The nanobody covers a patch of the Enterococcus DUF4828 domain-containing protein where a helix, several strands and their connecting loops meet. Valine, proline, tyrosine and leucine side chains make the patch partly hydrophobic, with charged residues alongside. All structures and binding effects here, however plausible, are computed rather than measured.

Target sequence: MKKRISYLIGMSLLTLLGGVAVQKRQQKKQEKASDVTIYVRTWYFQDQLQQKHQLTVLPEYTLVLDQQPIQATLIELNAQKFVVRDQYGYHLVLTNQSPMTFYDEAEDISYVLSKKEQ

Starting nanobody: ELQLVESGGGLVQAGGSLTVSCAASGFTISSYLMGWSRQAPGKERELVAMITRNGDTDYADTVEGRFTISRDNAKNTLYLQMNSLKPEDTAMYYCVASNVRIGGDDISINSYWGQGTQVTVSG

Predicted structure:
Amino acid sequence: MKKRISYLIGMSLLTLLGGVAVQKRQQKKQEKASDVTIYVRTWYFQDQLQQKHQLTVLPEYTLVLDQQPIQATLIELNAQKFVVRDQYGYHLVLTNQSPMTFYDEAEDISYVLSKKEQ
Amino acid sequence: ELQLVESGGGLVQAGGSLTVSCAASGFTISSYLMGWSRQAPGKERELVAMITRNGDTDYADTVEGRFTISRDNAKNTLYLQMNSLKPEDTAMYYCVASNVRIGGDDISINSYWGQGTQVTVSG
Repeated sequence: MKKRISYLIGMSLLTLLGGVAVQKRQQKKQEKASDVTIYVRTWYFQDQLQQKHQLTVLPEYTLVLDQQPIQATLIELNAQKFVVRDQYGYHLVLTNQSPMTFYDEAEDISYVLSKKEQ
Repeated sequence: ELQLVESGGGLVQAGGSLTVSCAASGFTISSYLMGWSRQAPGKERELVAMITRNGDTDYADTVEGRFTISRDNAKNTLYLQMNSLKPEDTAMYYCVASNVRIGGDDISINSYWGQGTQVTVSG
């Protein structure tokens, strides 16, 4: 009866076009308004033993800690935080605040990041 | 096809200057985060300089004050002016372009790298 028309219209080009238009506007807004490049640079921090470390975020949003690439999967990337999950299942979190912080879930420690070596 | 082609590398004496360039094709460089990375033998890549879509620049602490990134949007070309070169600046220099698209819960990061141009600083 009317089922075929309802399913076709409900799953039709109109539904897909509406979904695509909304996603395009969200993508444009996020790409233009979000400054996720703030994470991309070499960061410096000291551990709890006051030893100096470097954390580099590369332009492809991969991490290098003290010359060691971290094998990780991207979890979240926005203007507030950058989150990856390492090969052992632990999260690494850069939080955009003043100052920028780096949380290592495996150690349950947050570090203060600096743009300059201390 | 998106391509980045570096040129201008060479041998230079310490204290000298050199400009490397990166010609981009298949995309408009002003729509991307553009940067220069370098890799010395046995080391990981180091981000040297970047320029955002808005023209904001940032530099590695090791090169700040000595290196200048710039772009010529009309020529679709990225530059790195390197002054006061040190032997520690010896590396393969790569042009990089990056773009992030976020649609709902999906995050798409597209990055492109050139083949690199060698800079060797002697003395």

Numbering is sequential along each chain, not by antibody convention. At the start, binder CDR3 residues Val96, Ser98, Val100, Ile107 and Ile109 lie over a surface including target Pro59, Tyr61, Leu74 and Leu77. Binder Leu33 meets target Thr37, while acidic binder residues pair with target Arg41 and Lys116. Each mutant is built on, and compared with, the working design, the best so far.

## Mutant 1: M50V, I109Y

The M50V and I109Y mutations are predicted to compromise affinity severely. Binder Met50 normally rests on target Val40, and binder Ile109 on target Glu60, Tyr61 and Leu74. Valine shortens the first side chain, while tyrosine may crowd the second site. The mutant has no reliable placement, so neither explanation can be checked.

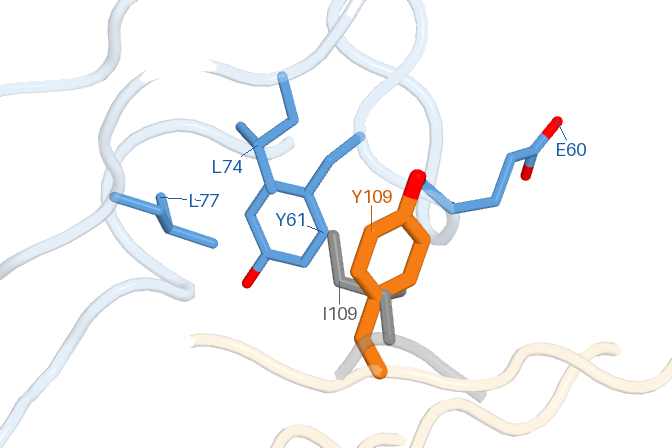
I109Y near target Glu60, Tyr61, Leu74 and Leu77, with the old side chain gray, the new one orange and target residues blue. Only one of the repeated predictions is pictured each time, with dashes for its possible hydrogen bonds; the text counts only contacts that most of the models share.

## Mutant 2: I107M, I109L

Once I107M and I109L are made, the binder is expected to grip far more loosely. Both isoleucines touch target Leu74, and binder Ile107 also reaches target Glu76 and Leu77. No dependable complex emerges afterward. Since both replacements are hydrophobic, side-chain shape may matter at one or both positions.

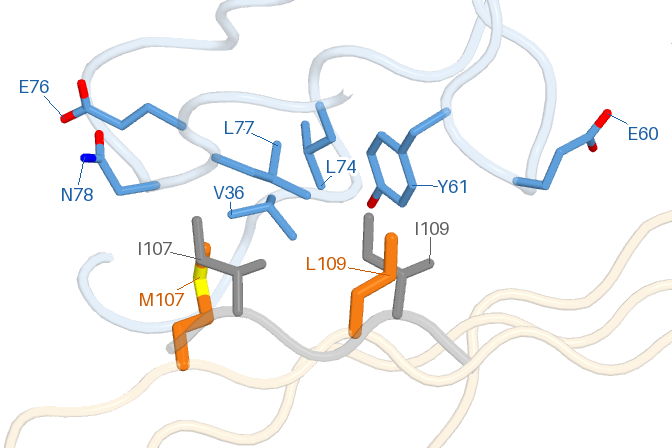
I107M and I109L near target Tyr61, Leu74, Glu76 and Leu77.

## Mutant 3: L33I, S98R, G104L

With L33I, S98R and G104L in place, the modelled binder plausibly binds worse. Binder Leu33 originally touches target Thr37, and binder Ser98 hydrogen-bonds to the backbone of target Pro59; binder Gly104 has no lasting contact. Arginine may be too large for the serine's site, but the new contacts are uncertain and no mutation is isolated.

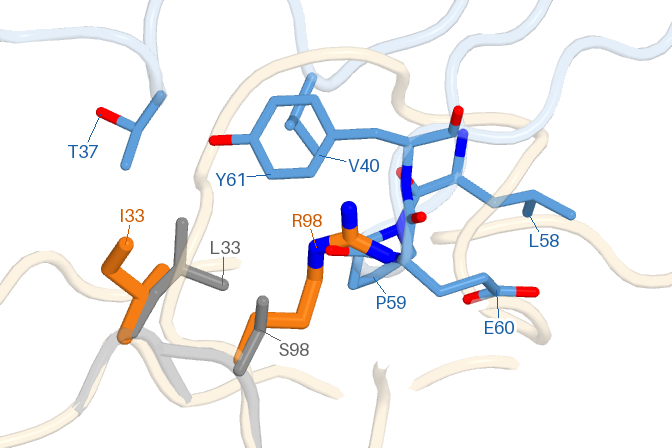
L33I and S98R near target Thr37, Val40 and Pro59.

## Mutant 4: M50F, G104N

For M50F with G104N, predicted binding is lower. A rigid ring replaces the flexible methionine beside target Val40, and losing glycine may restrict the CDR3 backbone. Either could contribute, as the mutant's position on the target is unresolved.

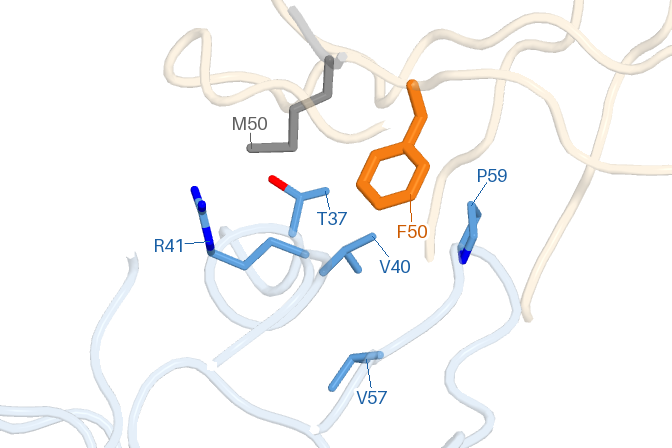
M50F near target Val40, Arg41 and Pro59.

## Mutant 5: L33V, I102R

With L33V and I102R, computed binding weakens sharply. Valine has less reach than leucine toward target Thr37, and arginine puts a charge where binder Ile102 grazes the hydrophobic target Leu77. Without a trustworthy bound structure, both remain possible causes.

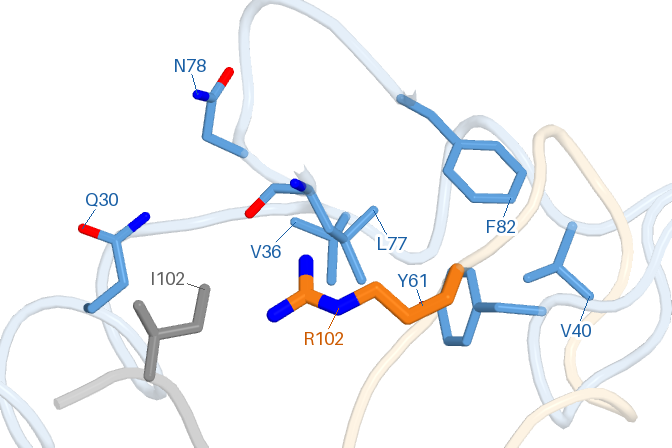
I102R near target Val36, Tyr61 and Leu77.

## Mutant 6: V100F, I102N

The V100F and I102N mutations greatly compromise predicted affinity. Binder Val100 nestles among target Val36, Tyr61 and Leu77, where phenylalanine may not fit. Asparagine also makes binder position 102 polar beside this hydrophobic cluster. The resulting contacts cannot be assigned, and the starting nanobody remains the working design.

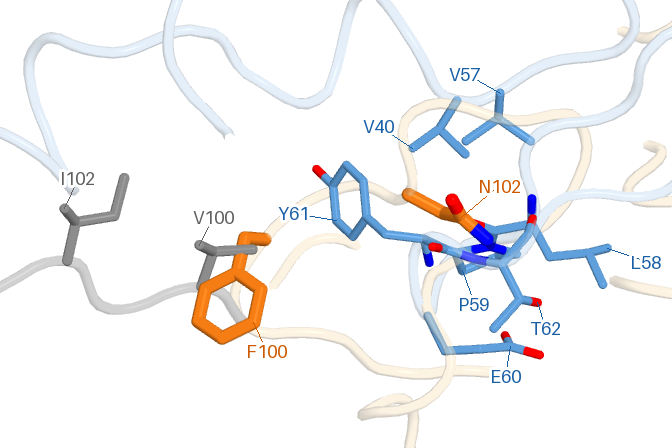
V100F and I102N near target Val40, Pro59 and Tyr61.

## Mutant 7: N99L, R101I, S111A

Once N99L, R101I and S111A are made, the binder is predicted to grip more tightly. Binder positions 99 and 101 lack persistent contacts before and after, while Ala111 lies against target Glu60 as serine did. The binder shifts, its Asp61 gaining a hydrogen bond to the backbone of target Glu117 and its Ile107 leaving target Glu76. The benefit may be indirect, through loop shape. All three mutations are carried forward.

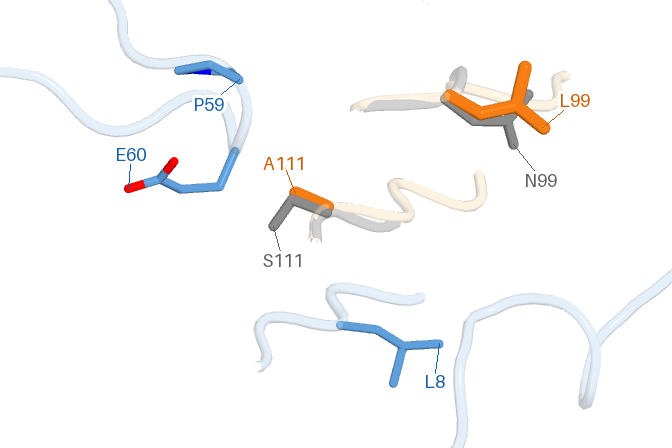
S111A and N99L with target Leu8, Pro59 and Glu60.

## Mutant 8: T52N, N110S

With T52N and N110S in place, the modelled binder plausibly binds better. Binder Asn52 brushes target Thr37, where threonine had no steady partner. Binder Ser110 keeps a faint contact with target Leu8 but drops those with Gly19 and Val20. As the binder resettles, its Leu47 gains target Arg41, its Met50 leaves target Val40 and Arg41, and its Asp61 leaves target Tyr44. These exchanges do not clearly explain the gain. Both mutations join the working design.

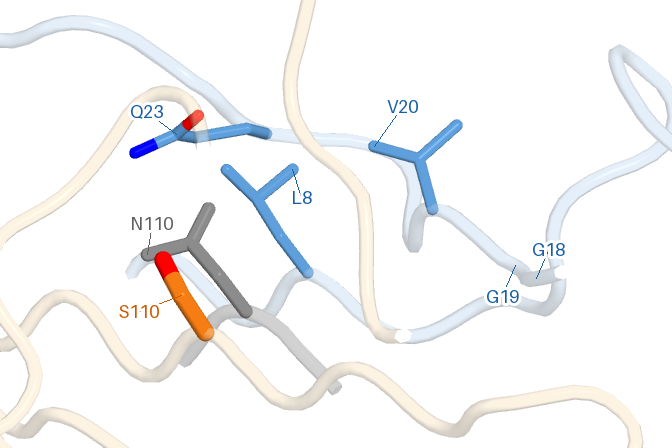
N110S near target Leu8, Gly19 and Val20.

## Mutant 9: S98L, L99Y

For S98L with L99Y, computed binding is lower. Binder Leu98 touches target Thr37, Pro59 and Tyr61 but cannot make serine's hydrogen bond to the Pro59 backbone. Binder position 99 still has no stable partner. In the shifted complex, binder Val100 loses target Leu77, and binder Ile109 and Ala111 lose target Glu60. Extra bulk seems a poor trade for the hydroxyl.

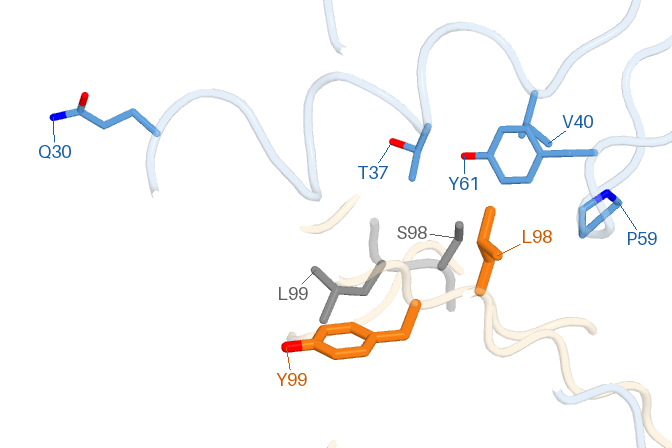
S98L and L99Y with target Thr37, Pro59 and Tyr61.

## Mutant 10: I109W, A111G

With I109W and A111G, predicted binding weakens greatly. In the working design, binder Ile109 contacts target Tyr7, Glu60 and Tyr61 and shares a backbone hydrogen bond with target Leu8. Tryptophan may disturb this arrangement, while glycine removes the methyl group beside target Glu60. The mutant's placement is too uncertain to tell.

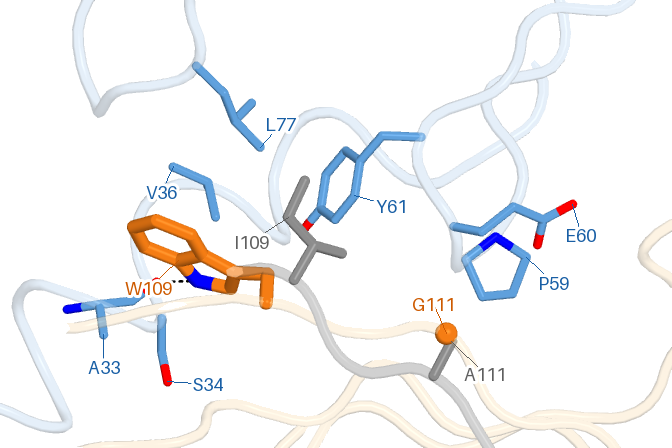
I109W and A111G near target Glu60, Tyr61 and Leu77.

## Mutant 11: L99E, S108N

The L99E and S108N mutations leave predicted affinity about the same. Despite a shift of the binder, its position 99 remains without a regular contact, and Asn108 skims target Ser6 as serine did. Such peripheral positions probably have room for varied chemistry. Neither mutation is kept.

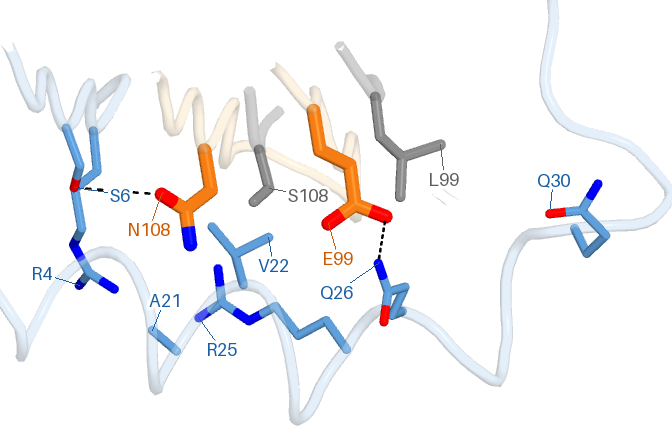
S108N and L99E with target Arg4, Ser6 and Arg25.

## Mutant 12: D58G, I102M

Once D58G and I102M are made, the binder is expected to grip much more loosely. Binder Asp58 forms a salt bridge with target Arg41, which glycine hardly reaches. Binder Met102 sits more firmly than isoleucine on target Ser34, Val36 and Leu77. However, binder Leu47 loses target Arg41, binder Val100 loses target Leu77, and binder Asp61 approaches the like-charged target Glu117. These costs may outweigh the added packing.

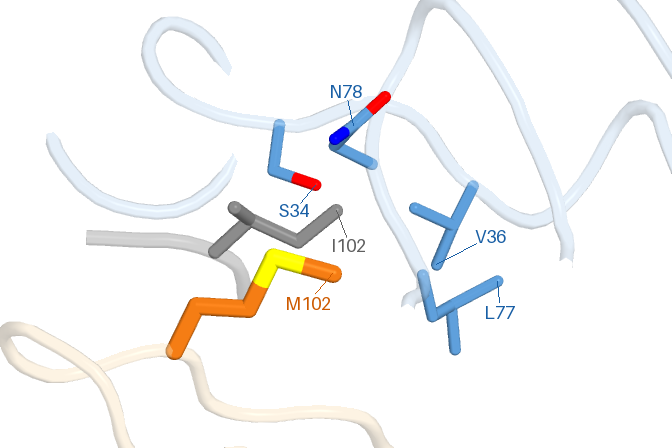
I102M near target Ser34, Val36 and Leu77.

## Mutant 13: D105N, D106I

With D105N and D106I in place, the modelled binder plausibly binds worse. Binder Asp105 shares a backbone hydrogen bond with target Arg4, which binder Asp106 lightly touches. Neither replacement holds a contact, and binder Val100 slips off target Leu77. The two negative charges may help keep this loop beside the target's basic N-terminus.

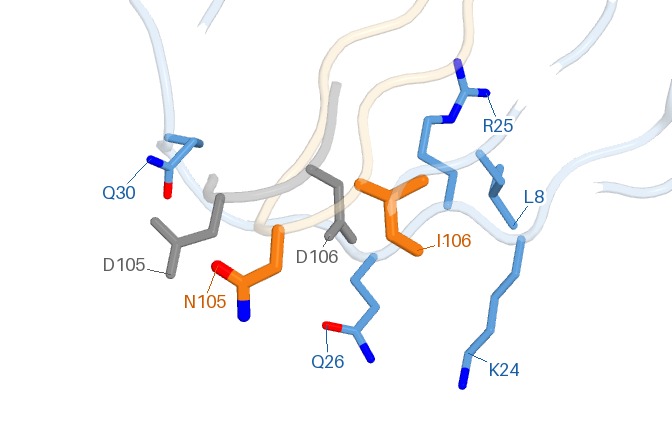
D105N and D106I with target Leu8, Lys24 and Arg25.

## Mutant 14: S31T, D58Y

For S31T with D58Y, predicted binding is higher. Binder Tyr58 gives up the salt bridge, instead lying against target Arg41 and hydrogen-bonding to the backbone of target Thr42. With the accompanying shift, binder Asn52 hydrogen-bonds to target Thr37 and binder Met50 meets target Pro59. Binder position 31 has no lasting contact either way, so tyrosine is the likelier contributor, though it is not tested alone. Both mutations are carried forward.

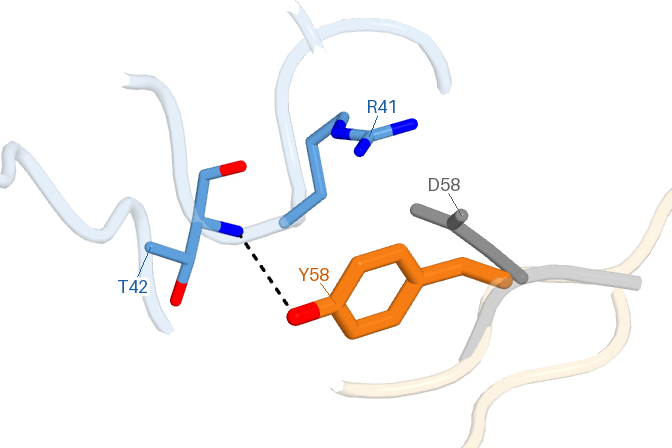
D58Y beside target Arg41 and Thr42.

## Mutant 15: S98L, I102F

With S98L and I102F, computed binding weakens drastically. Leucine again removes the hydroxyl that bonds to target Pro59. Phenylalanine adds bulk where binder Ile102 only grazes target Glu31, Ser34, Val36 and Leu77. Crowding is possible, but no credible complex is available to confirm it.

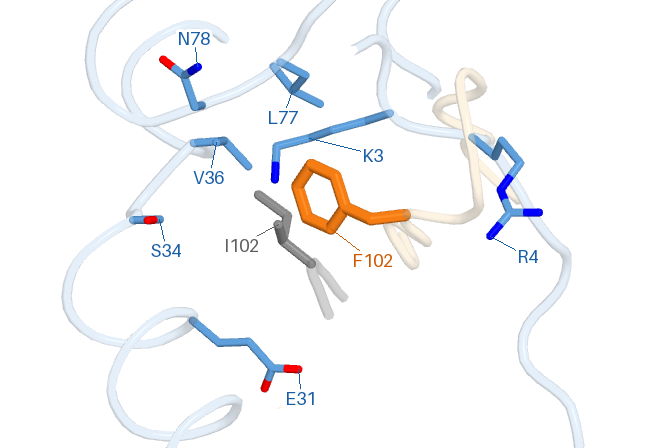
I102F near target Glu31, Ser34, Val36 and Leu77.

## What the predictions favor

The best design is mutant 14, carrying S31T, T52N, D58Y, N99L, R101I, N110S and S111A. It is predicted to bind far better than the start, with a confidently modelled interface.

Final nanobody: ELQLVESGGGLVQAGGSLTVSCAASGFTISTYLMGWSRQAPGKERELVAMINRNGDTYYADTVEGRFTISRDNAKNTLYLQMNSLKPEDTAMYYCVASLVIIGGDDISISAYWGQGTQVTVSG

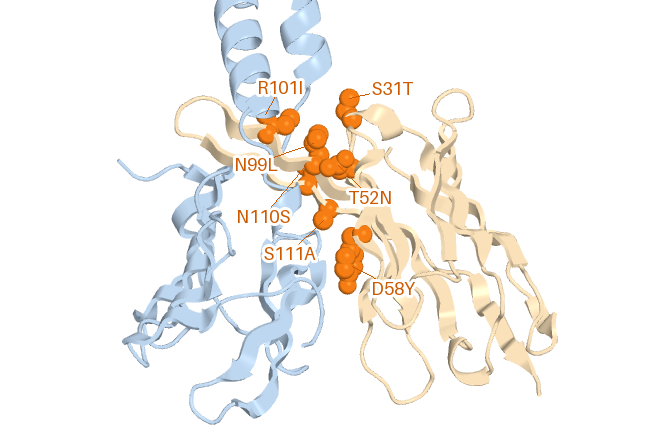
The final complex, with the target pale blue, the binder pale orange and side chains changed from the start as orange spheres.

The predictions favor compact, branched hydrophobic side chains in CDR3, with binder Val100, Ile107 and Ile109 covering target Val36, Tyr61 and Leu77. Target Pro59 suits a small hydrogen-bond donor at binder position 98, supported by the binder's hydrophobic Leu47, Met50 and Val96. Binder Ala111 and Trp113 rest against target Glu60. The binder's acidic Asp105 and Asp106 engage target Arg4, while the backbone of binder Ile107 pairs with target Arg4 and Ser6.

Outside CDR3, the favored design sets binder Leu33 and the polar Asn52 against target Thr37, aromatic Tyr58 against target Arg41, and acidic Glu64 against target Lys116. Binder positions 99 and 108 appear more permissive.

Because mutations come in groups, the cautions are inferences. The predictions argue against enlarging binder positions 98, 100 or 109, reshaping Leu33, Met50, Ile102 or Ile107, stripping the side chain from position 58, or neutralizing the acidic pair at 105 and 106.